Nanobody variants against an RNA-binding S4 domain protein

A phenylalanine on a loop of the target, met by several binder side chains, is the landmark of this binding site. The target is an RNA-binding S4 domain-containing protein from Actinomycetes, and the binder is a 120-residue nanobody. Every structure and binding outcome here comes from prediction, not measurement.

Target sequence: MSADETLEVPIRDESIRLGQLLKLAGVVENGALAREVIEAGAVNVGGEVENRRGRQVAPGETVLFDGEEFGLPTVELTPVQE

Starting nanobody: DVQLVESGGGLVQAGGSLRLSCAASGFTSQDLILFWGRQAPGKGREWVSFISVASGSPAYASSVKGRFTISRDNAKNTLYLQMNNLKPEDTALYYCAKLYVLNYRFHVSWGQGTQVTVSS

Computed backbone of the complex, before any changes:
């Protein structure tokens, strides 16, 4: 199933923590909300639900928010170098 | 509990325009997404447009991209949907909604909806 919206997020390092990625992408305003979103189980990395906000995400990996249950779009985030 | 009240619906001819408004009692930093959805008779609910609370970035369903514009006025706690070049297939009950997280669970608050009818 393809995402309804895809966002590329530029990063400087070789990877970024999942919580920081959500914040940098503008999905959440702060780290406390990032933790709540990730622990709510709606965030997938590499096709699997991820519950750890410290999960390192590299360029080319896909972070997916599945909004289908709520009638919302499925949104894909991917870090990109540069 | 947040109340969302839509207005601005009505009957309009194809090619016309309408501006929907959604008055909220309050938006907070716990809100993730503010959005408009719609439901045509005999069909499921579909999202139309959303705006990220954190970034302010809008997104649109492919069927409305280029014709609809979502915006918000934070001072008035109001979300808007400007609908241009309306088509008969845009006929639906339009809902304002927000997605938020509380106690590690996603919640959606929905408005009552405002009817948009586009005649050919």
């Amino acid at each position: 199933m393809s995402a309804d919206e895809t966002l590329e997020v530029p990063i400087r390092d070789e990877s970024i923590r999942l919580g920081q990625l959500l914040k940098l992408a503008g999905v959440v305003e702060n780290g406390a909300l990032a933790r709540e979103v990730i622990e709510a189980g709606a965030v997938n990395v590499g096709g699997e639900v991820e519950n750890r906000r410290g999960r390192q995400v590299a360029p080319g990996e896909t972070v997916l928010f599945d909004g289908e249950e709520f009638g919302l779009p499925t949104v894909e985030l991917t870090p990109v170098q540069e | 509990d947040v109340q969302l009240v839509e207005s601005g619906g009505g009957l309009v001819q194809a090619g016309g325009s309408l501006r929907l408004s959604c008055a909220a009692s309050g938006f907070t930093s716990q809100d993730l997404i503010l959005f408009w959805g719609r439901q045509a008779p005999g069909k499921g609910r579909e999202w139309v447009s959303f705006i990220s609370v954190a970034s302010g970035s809008p997104a649109y369903a492919s069927s409305v991209k280029g014709r609809f514009t979502i915006s918000r006025d934070n001072a008035k706690n109001t979300l808007y949907l400007q609908m241009n070049n309306l088509k008969p297939e845009d006929t639906a009950l339009y809902y304002c909604a927000k997605l938020y997280v509380l106690n590690y669970r996603f919640h959606v608050s929905w408005g009552q909806g405002t009817q948009v009818t586009v005649s050919s």

Residues are numbered sequentially along each chain, not by an antibody scheme. That phenylalanine, Phe70, forms a hydrophobic patch with the target's Phe65 and Leu72. Of the nanobody's binding loops, CDR1 and CDR3 meet this patch and a helix bearing Glu36, while CDR2 lies against the target loop from Gly26 to Glu29. Each trial mutates the parent sequence, meaning the best design so far.

The first trial is S55L/V108M. Binder Ser55 in CDR2 rests on target Gly26, and Val108 in CDR3 on target Phe70. The predicted change in binding is a large decrease. The variant cannot be placed reliably on the target; either longer side chain might crowd its partner.

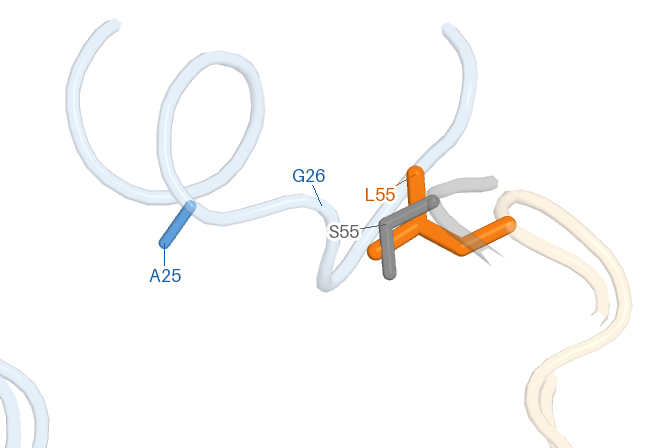
S55L beside target Ala25 and Gly26, with the old side chain gray, the new one orange and target residues blue. Dashes in these pictures mark polar contacts in a single prediction; some don't hold up in repeat predictions, and the text doesn't count them.

Y104D replaces a CDR3 tyrosine that lies against target Glu36 and Glu39 and makes a backbone hydrogen bond to Glu36. This binder is predicted to bind far more weakly than the parent sequence. No dependable complex emerges, plausibly because aspartate removes the ring and brings negative charge toward two glutamates.

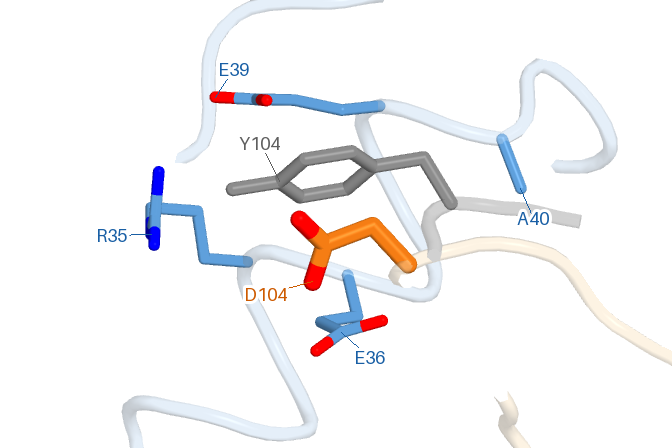
Y104D, overlaid on the parent's pose, near target Arg35, Glu36, Glu39 and Ala40.

Q30K/A54S changes Gln30 in CDR1, which grazes target Leu33, and Ala54 in CDR2, which contacts target Gly26, Val28 and Glu29. The resulting binder is expected to hold the target much less avidly. Its placement is uncertain, so contacts cannot explain the loss or assign it to either mutation.

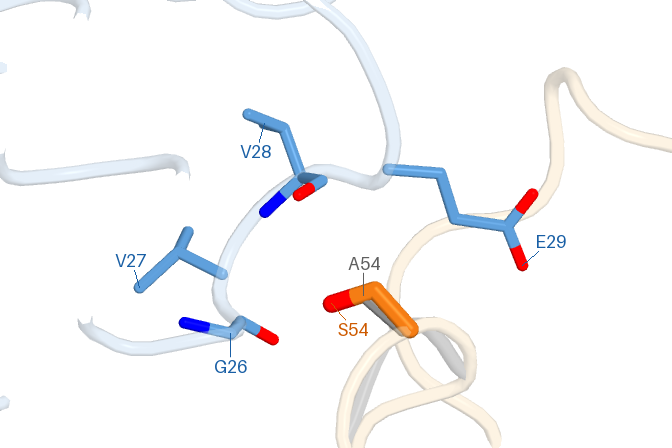
A54S, overlaid on the parent's pose, beside target Gly26 through Glu29.

F106L alters a CDR3 ring that touches target Val37, Ala40, Ala42, Phe65 and Phe70. Predicted binding increases, and F106L joins the parent sequence. Leucine keeps only Ala42 and Phe70 as partners, so added contact is not the explanation. Perhaps the smaller side chain settles more easily between helix and patch.

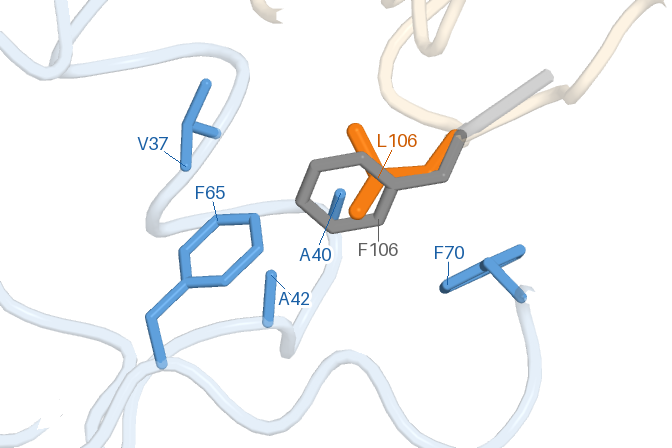
F106L among target Val37, Ala40, Ala42, Phe65 and Phe70.

V101L lengthens a CDR3 residue seated against target Leu33 and Glu36. In the model, this binder binds far more weakly than its parent. It has no reliable bound position, suggesting that the helix leaves little room for an extra carbon.

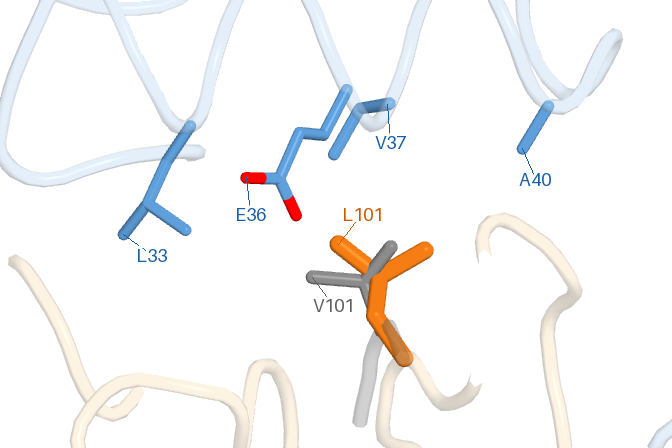
V101L beside target Leu33, Glu36, Val37 and Ala40.

F35Y adds a hydroxyl to the CDR1 ring resting on target Leu72. The binder with F35Y is expected to bind much less avidly. No convincing complex is found. A hydroxyl buried without a hydrogen-bond partner is costly, which may be the trouble here.

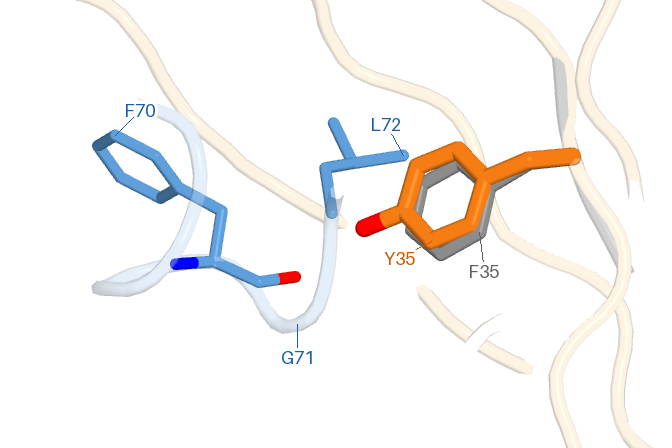
F35Y, overlaid on the parent's pose, near target Phe70, Gly71 and Leu72.

S55T adds a methyl group to the serine touching target Gly26. The computed effect on binding is a decrease. Threonine still touches Gly26, so the contacts leave this unexplained, although a bulkier residue may fit poorly so close to the target's backbone.

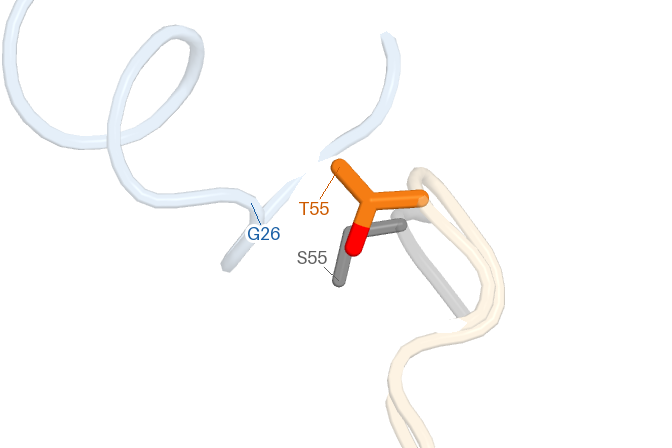
S55T next to target Gly26.

A54E puts an acid where alanine meets target Gly26, Val28 and Glu29. This binder is predicted to bind far more weakly than the parent sequence. Its position on the target is unresolved, and repulsion from Glu29 is a reasonable guess at the cause.

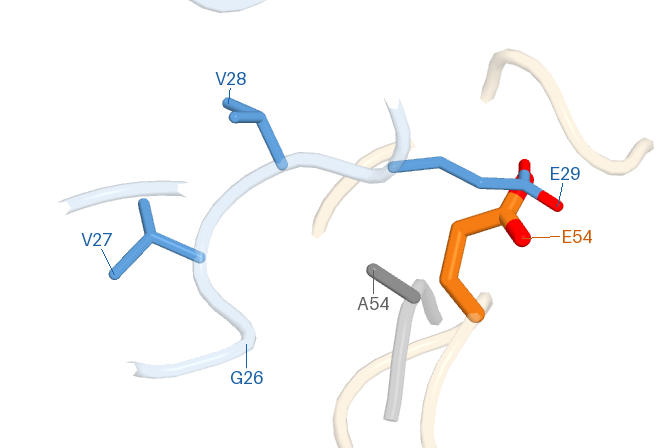
A54E, overlaid on the parent's pose, beside target Gly26 through Glu29.

A54Y/R105Y changes the same alanine along with Arg105 in CDR3, which only brushes target Ala40. The double mutant is expected to bind much less avidly. Without a trustworthy complex, the effects of the two new rings and the lost positive charge cannot be separated.

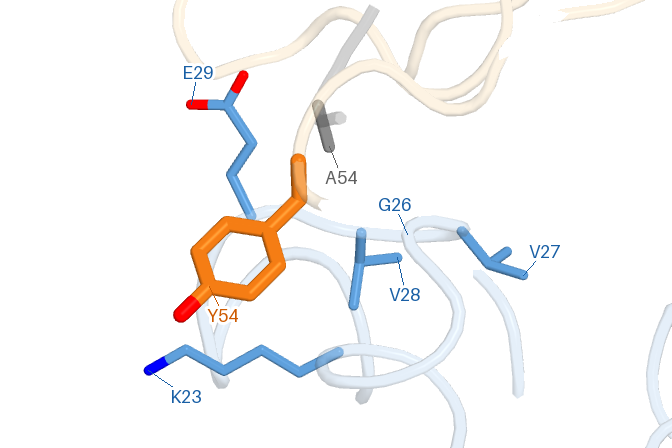
A54Y near target Lys23 and Gly26 through Glu29.

Y104D is tried again, now with F106L present and the tyrosine still against target Glu36 and Glu39. Predicted binding falls steeply. Again the variant cannot be placed with confidence, consistent with an acidic stretch of helix disfavoring another acid.

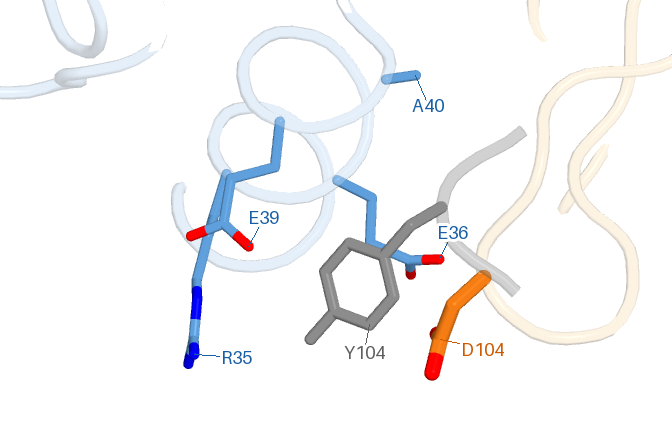
Y104D, overlaid on the parent's pose, with target Arg35, Glu36, Glu39 and Ala40.

S55R/V108I revisits the binder residues touching target Gly26 and Phe70, respectively. This binder is modelled as binding more weakly than its parent. Both contacts survive, but binder Ile33 loses target Leu72, so added bulk at either position may shift the nanobody.

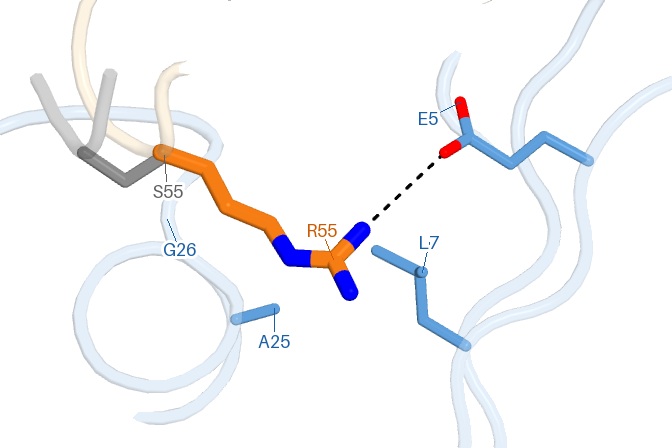
S55R near target Glu5, Leu7, Ala25 and Gly26.

S52F replaces a CDR2 serine that hydrogen-bonds to the backbone of target Gly26. The binder with S52F is expected to bind far more avidly, and the mutation is carried forward. The ring reaches target Leu7, Val27 and Val75, while binder Ala59 gains contact with target Glu5. Covering that hydrophobic surface probably outweighs the lost hydrogen bond.

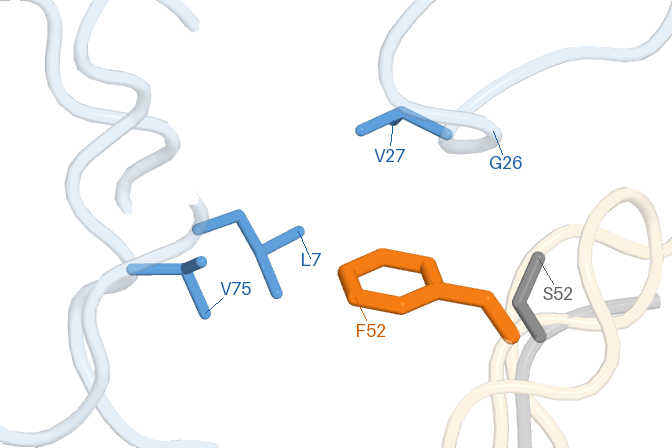
S52F among target Leu7, Gly26, Val27 and Val75.

Q30R/A54Y changes the glutamine grazing target Leu33 and the alanine on target Gly26, Val28 and Glu29. Computed binding increases, and both mutations enter the parent sequence. Arg30 lies against Leu33 and forms a salt bridge with target Glu36, while Tyr54 keeps alanine's partners. Binder Ser29 gains target Glu29, and binder Leu32 loses its packing against target Val37. The salt bridge is an appealing explanation, but this trial does not isolate it.

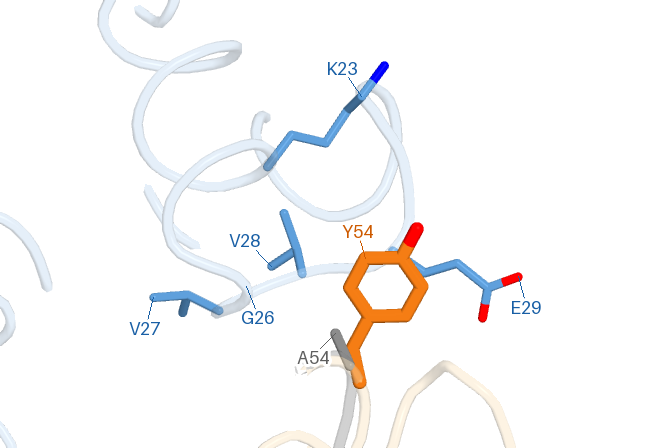
A54Y beside target Lys23 and Gly26 through Glu29.

S29V/L32M alters CDR1, where Ser29 contacts target Glu29 and Leu32 skims target Val27, Val28 and Val37. This binder is predicted to bind far more weakly than the parent sequence. Met32 reaches target Val37 and Phe65, but Val29 has no steady partner. Losing a polar contact or reshaping the loop could be responsible.

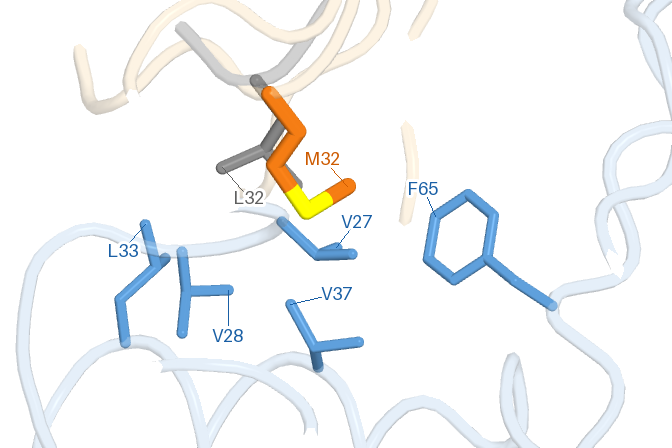
L32M among target Val27, Val28, Leu33, Val37 and Phe65.

Y54S removes the ring lying on target Gly26, Val28 and Glu29. The variant is expected to bind about as avidly as the parent sequence, which keeps Tyr54. Serine touches Gly26 and hydrogen-bonds to the backbone of Val28, perhaps offsetting the lost packing. The ring therefore seems dispensable in this background.

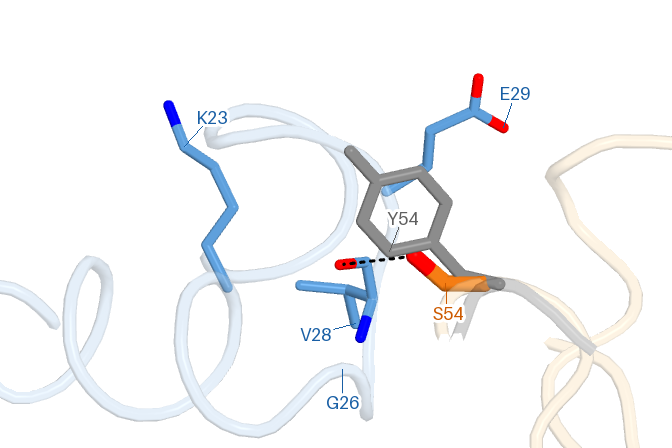
Y54S near target Lys23, Gly26, Val28 and Glu29.

I33T puts a smaller, polar residue where CDR1 meets target Leu72. The predicted change in binding is a decrease. Threonine only brushes target Phe65; binder Phe52 gains that residue, but binder Phe50 loses Leu72. Poorer hydrophobic cover of Leu72 is the likely cost.

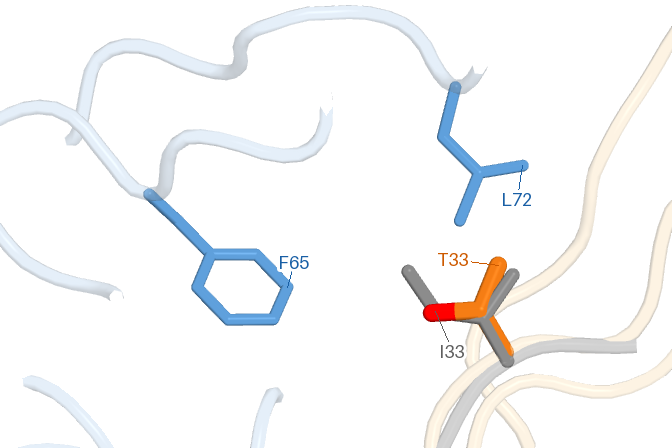
I33T beside target Phe65 and Leu72.

L99M changes the CDR3 residue touching target Phe65, Phe70 and Leu72 together. In the model, this binder binds more weakly than its parent. Methionine keeps the same partners, so the contacts offer no explanation, though its more flexible chain may cost more to hold still.

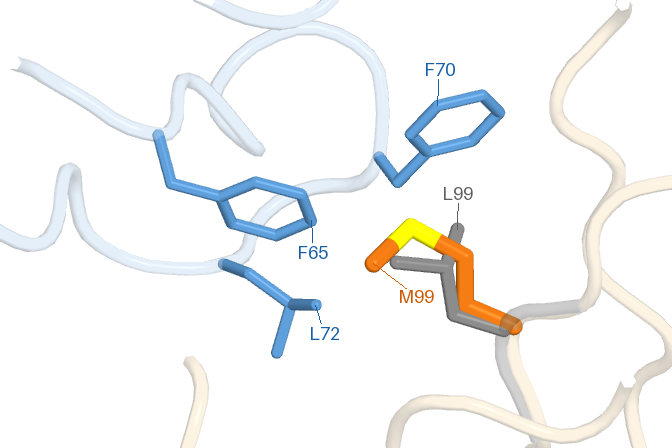
L99M against target Phe65, Phe70 and Leu72.

V108F puts a ring in place of the valine on target Phe70. The binder with V108F is expected to bind much less avidly. Phe108 still meets Phe70, while binder Ile33 gains target Phe65 and binder Phe50 loses target Leu72. The extra bulk seems to disturb packing across the patch.

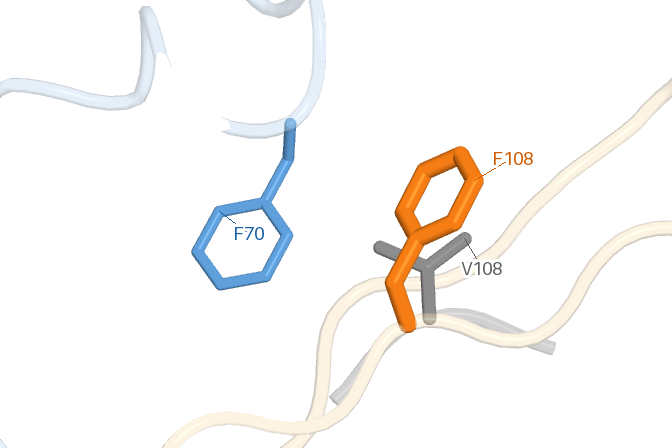
V108F next to target Phe70.

F52V shrinks the CDR2 side chain now lying on target Leu7 and Val27. Predicted binding decreases. Valine only skims target Gly26 and Val27, although binder Leu106 gains target Phe65. Hydrophobic character alone appears insufficient without the reach of the ring.

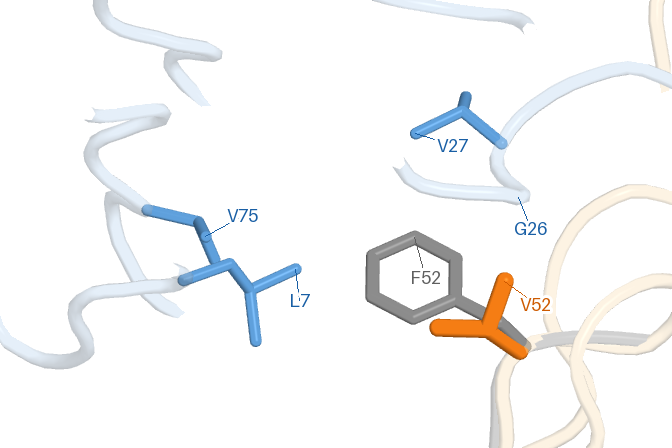
F52V among target Leu7, Gly26, Val27 and Val75.

The best design overall carries Q30R/S52F/A54Y/F106L. Its interface is modelled with confidence, and it is predicted to bind far more strongly than the starting nanobody.

Final sequence: DVQLVESGGGLVQAGGSLRLSCAASGFTSRDLILFWGRQAPGKGREWVSFIFVYSGSPAYASSVKGRFTISRDNAKNTLYLQMNNLKPEDTALYYCAKLYVLNYRLHVSWGQGTQVTVSS

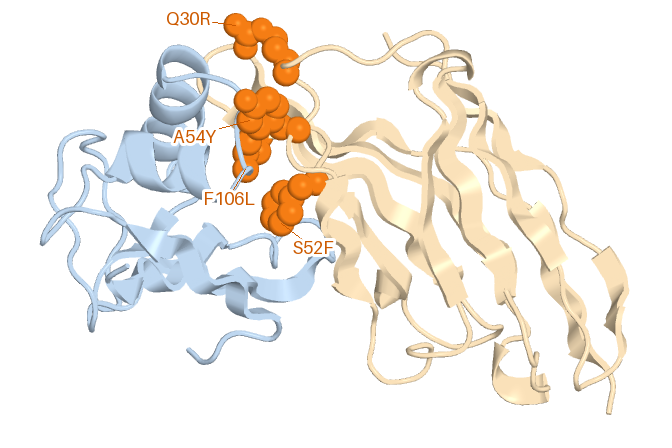
The final complex, with the target pale blue, the binder pale orange and side chains that differ from the start as orange spheres.

The predictions favor a binder that covers two hydrophobic areas with side chains of well-matched size. Phenylalanine at binder position 52, the clearest single gain, reaches target Leu7 and Val27. Binder Ile33, Phe35, Phe50, Leu99, Leu106 and Val108 cover the patch of target Phe65, Phe70 and Leu72, with framework Trp47 on neighboring target Pro73. At binder positions 106 and 108, these aliphatic residues are preferred to phenylalanine.

Along the target's acidic helix, the predictions favor a compact Val101, a tyrosine at 104 and probably an arginine at 30 to pair with target Glu36. Against the target's Gly26 loop, they favor serine at 55 and, in the final background, accept tyrosine or serine at 54. They argue against acids at 54 and 104, added hydroxyls at 33 and 35, methionine at 99, and extra bulk at 55, 101 and 108.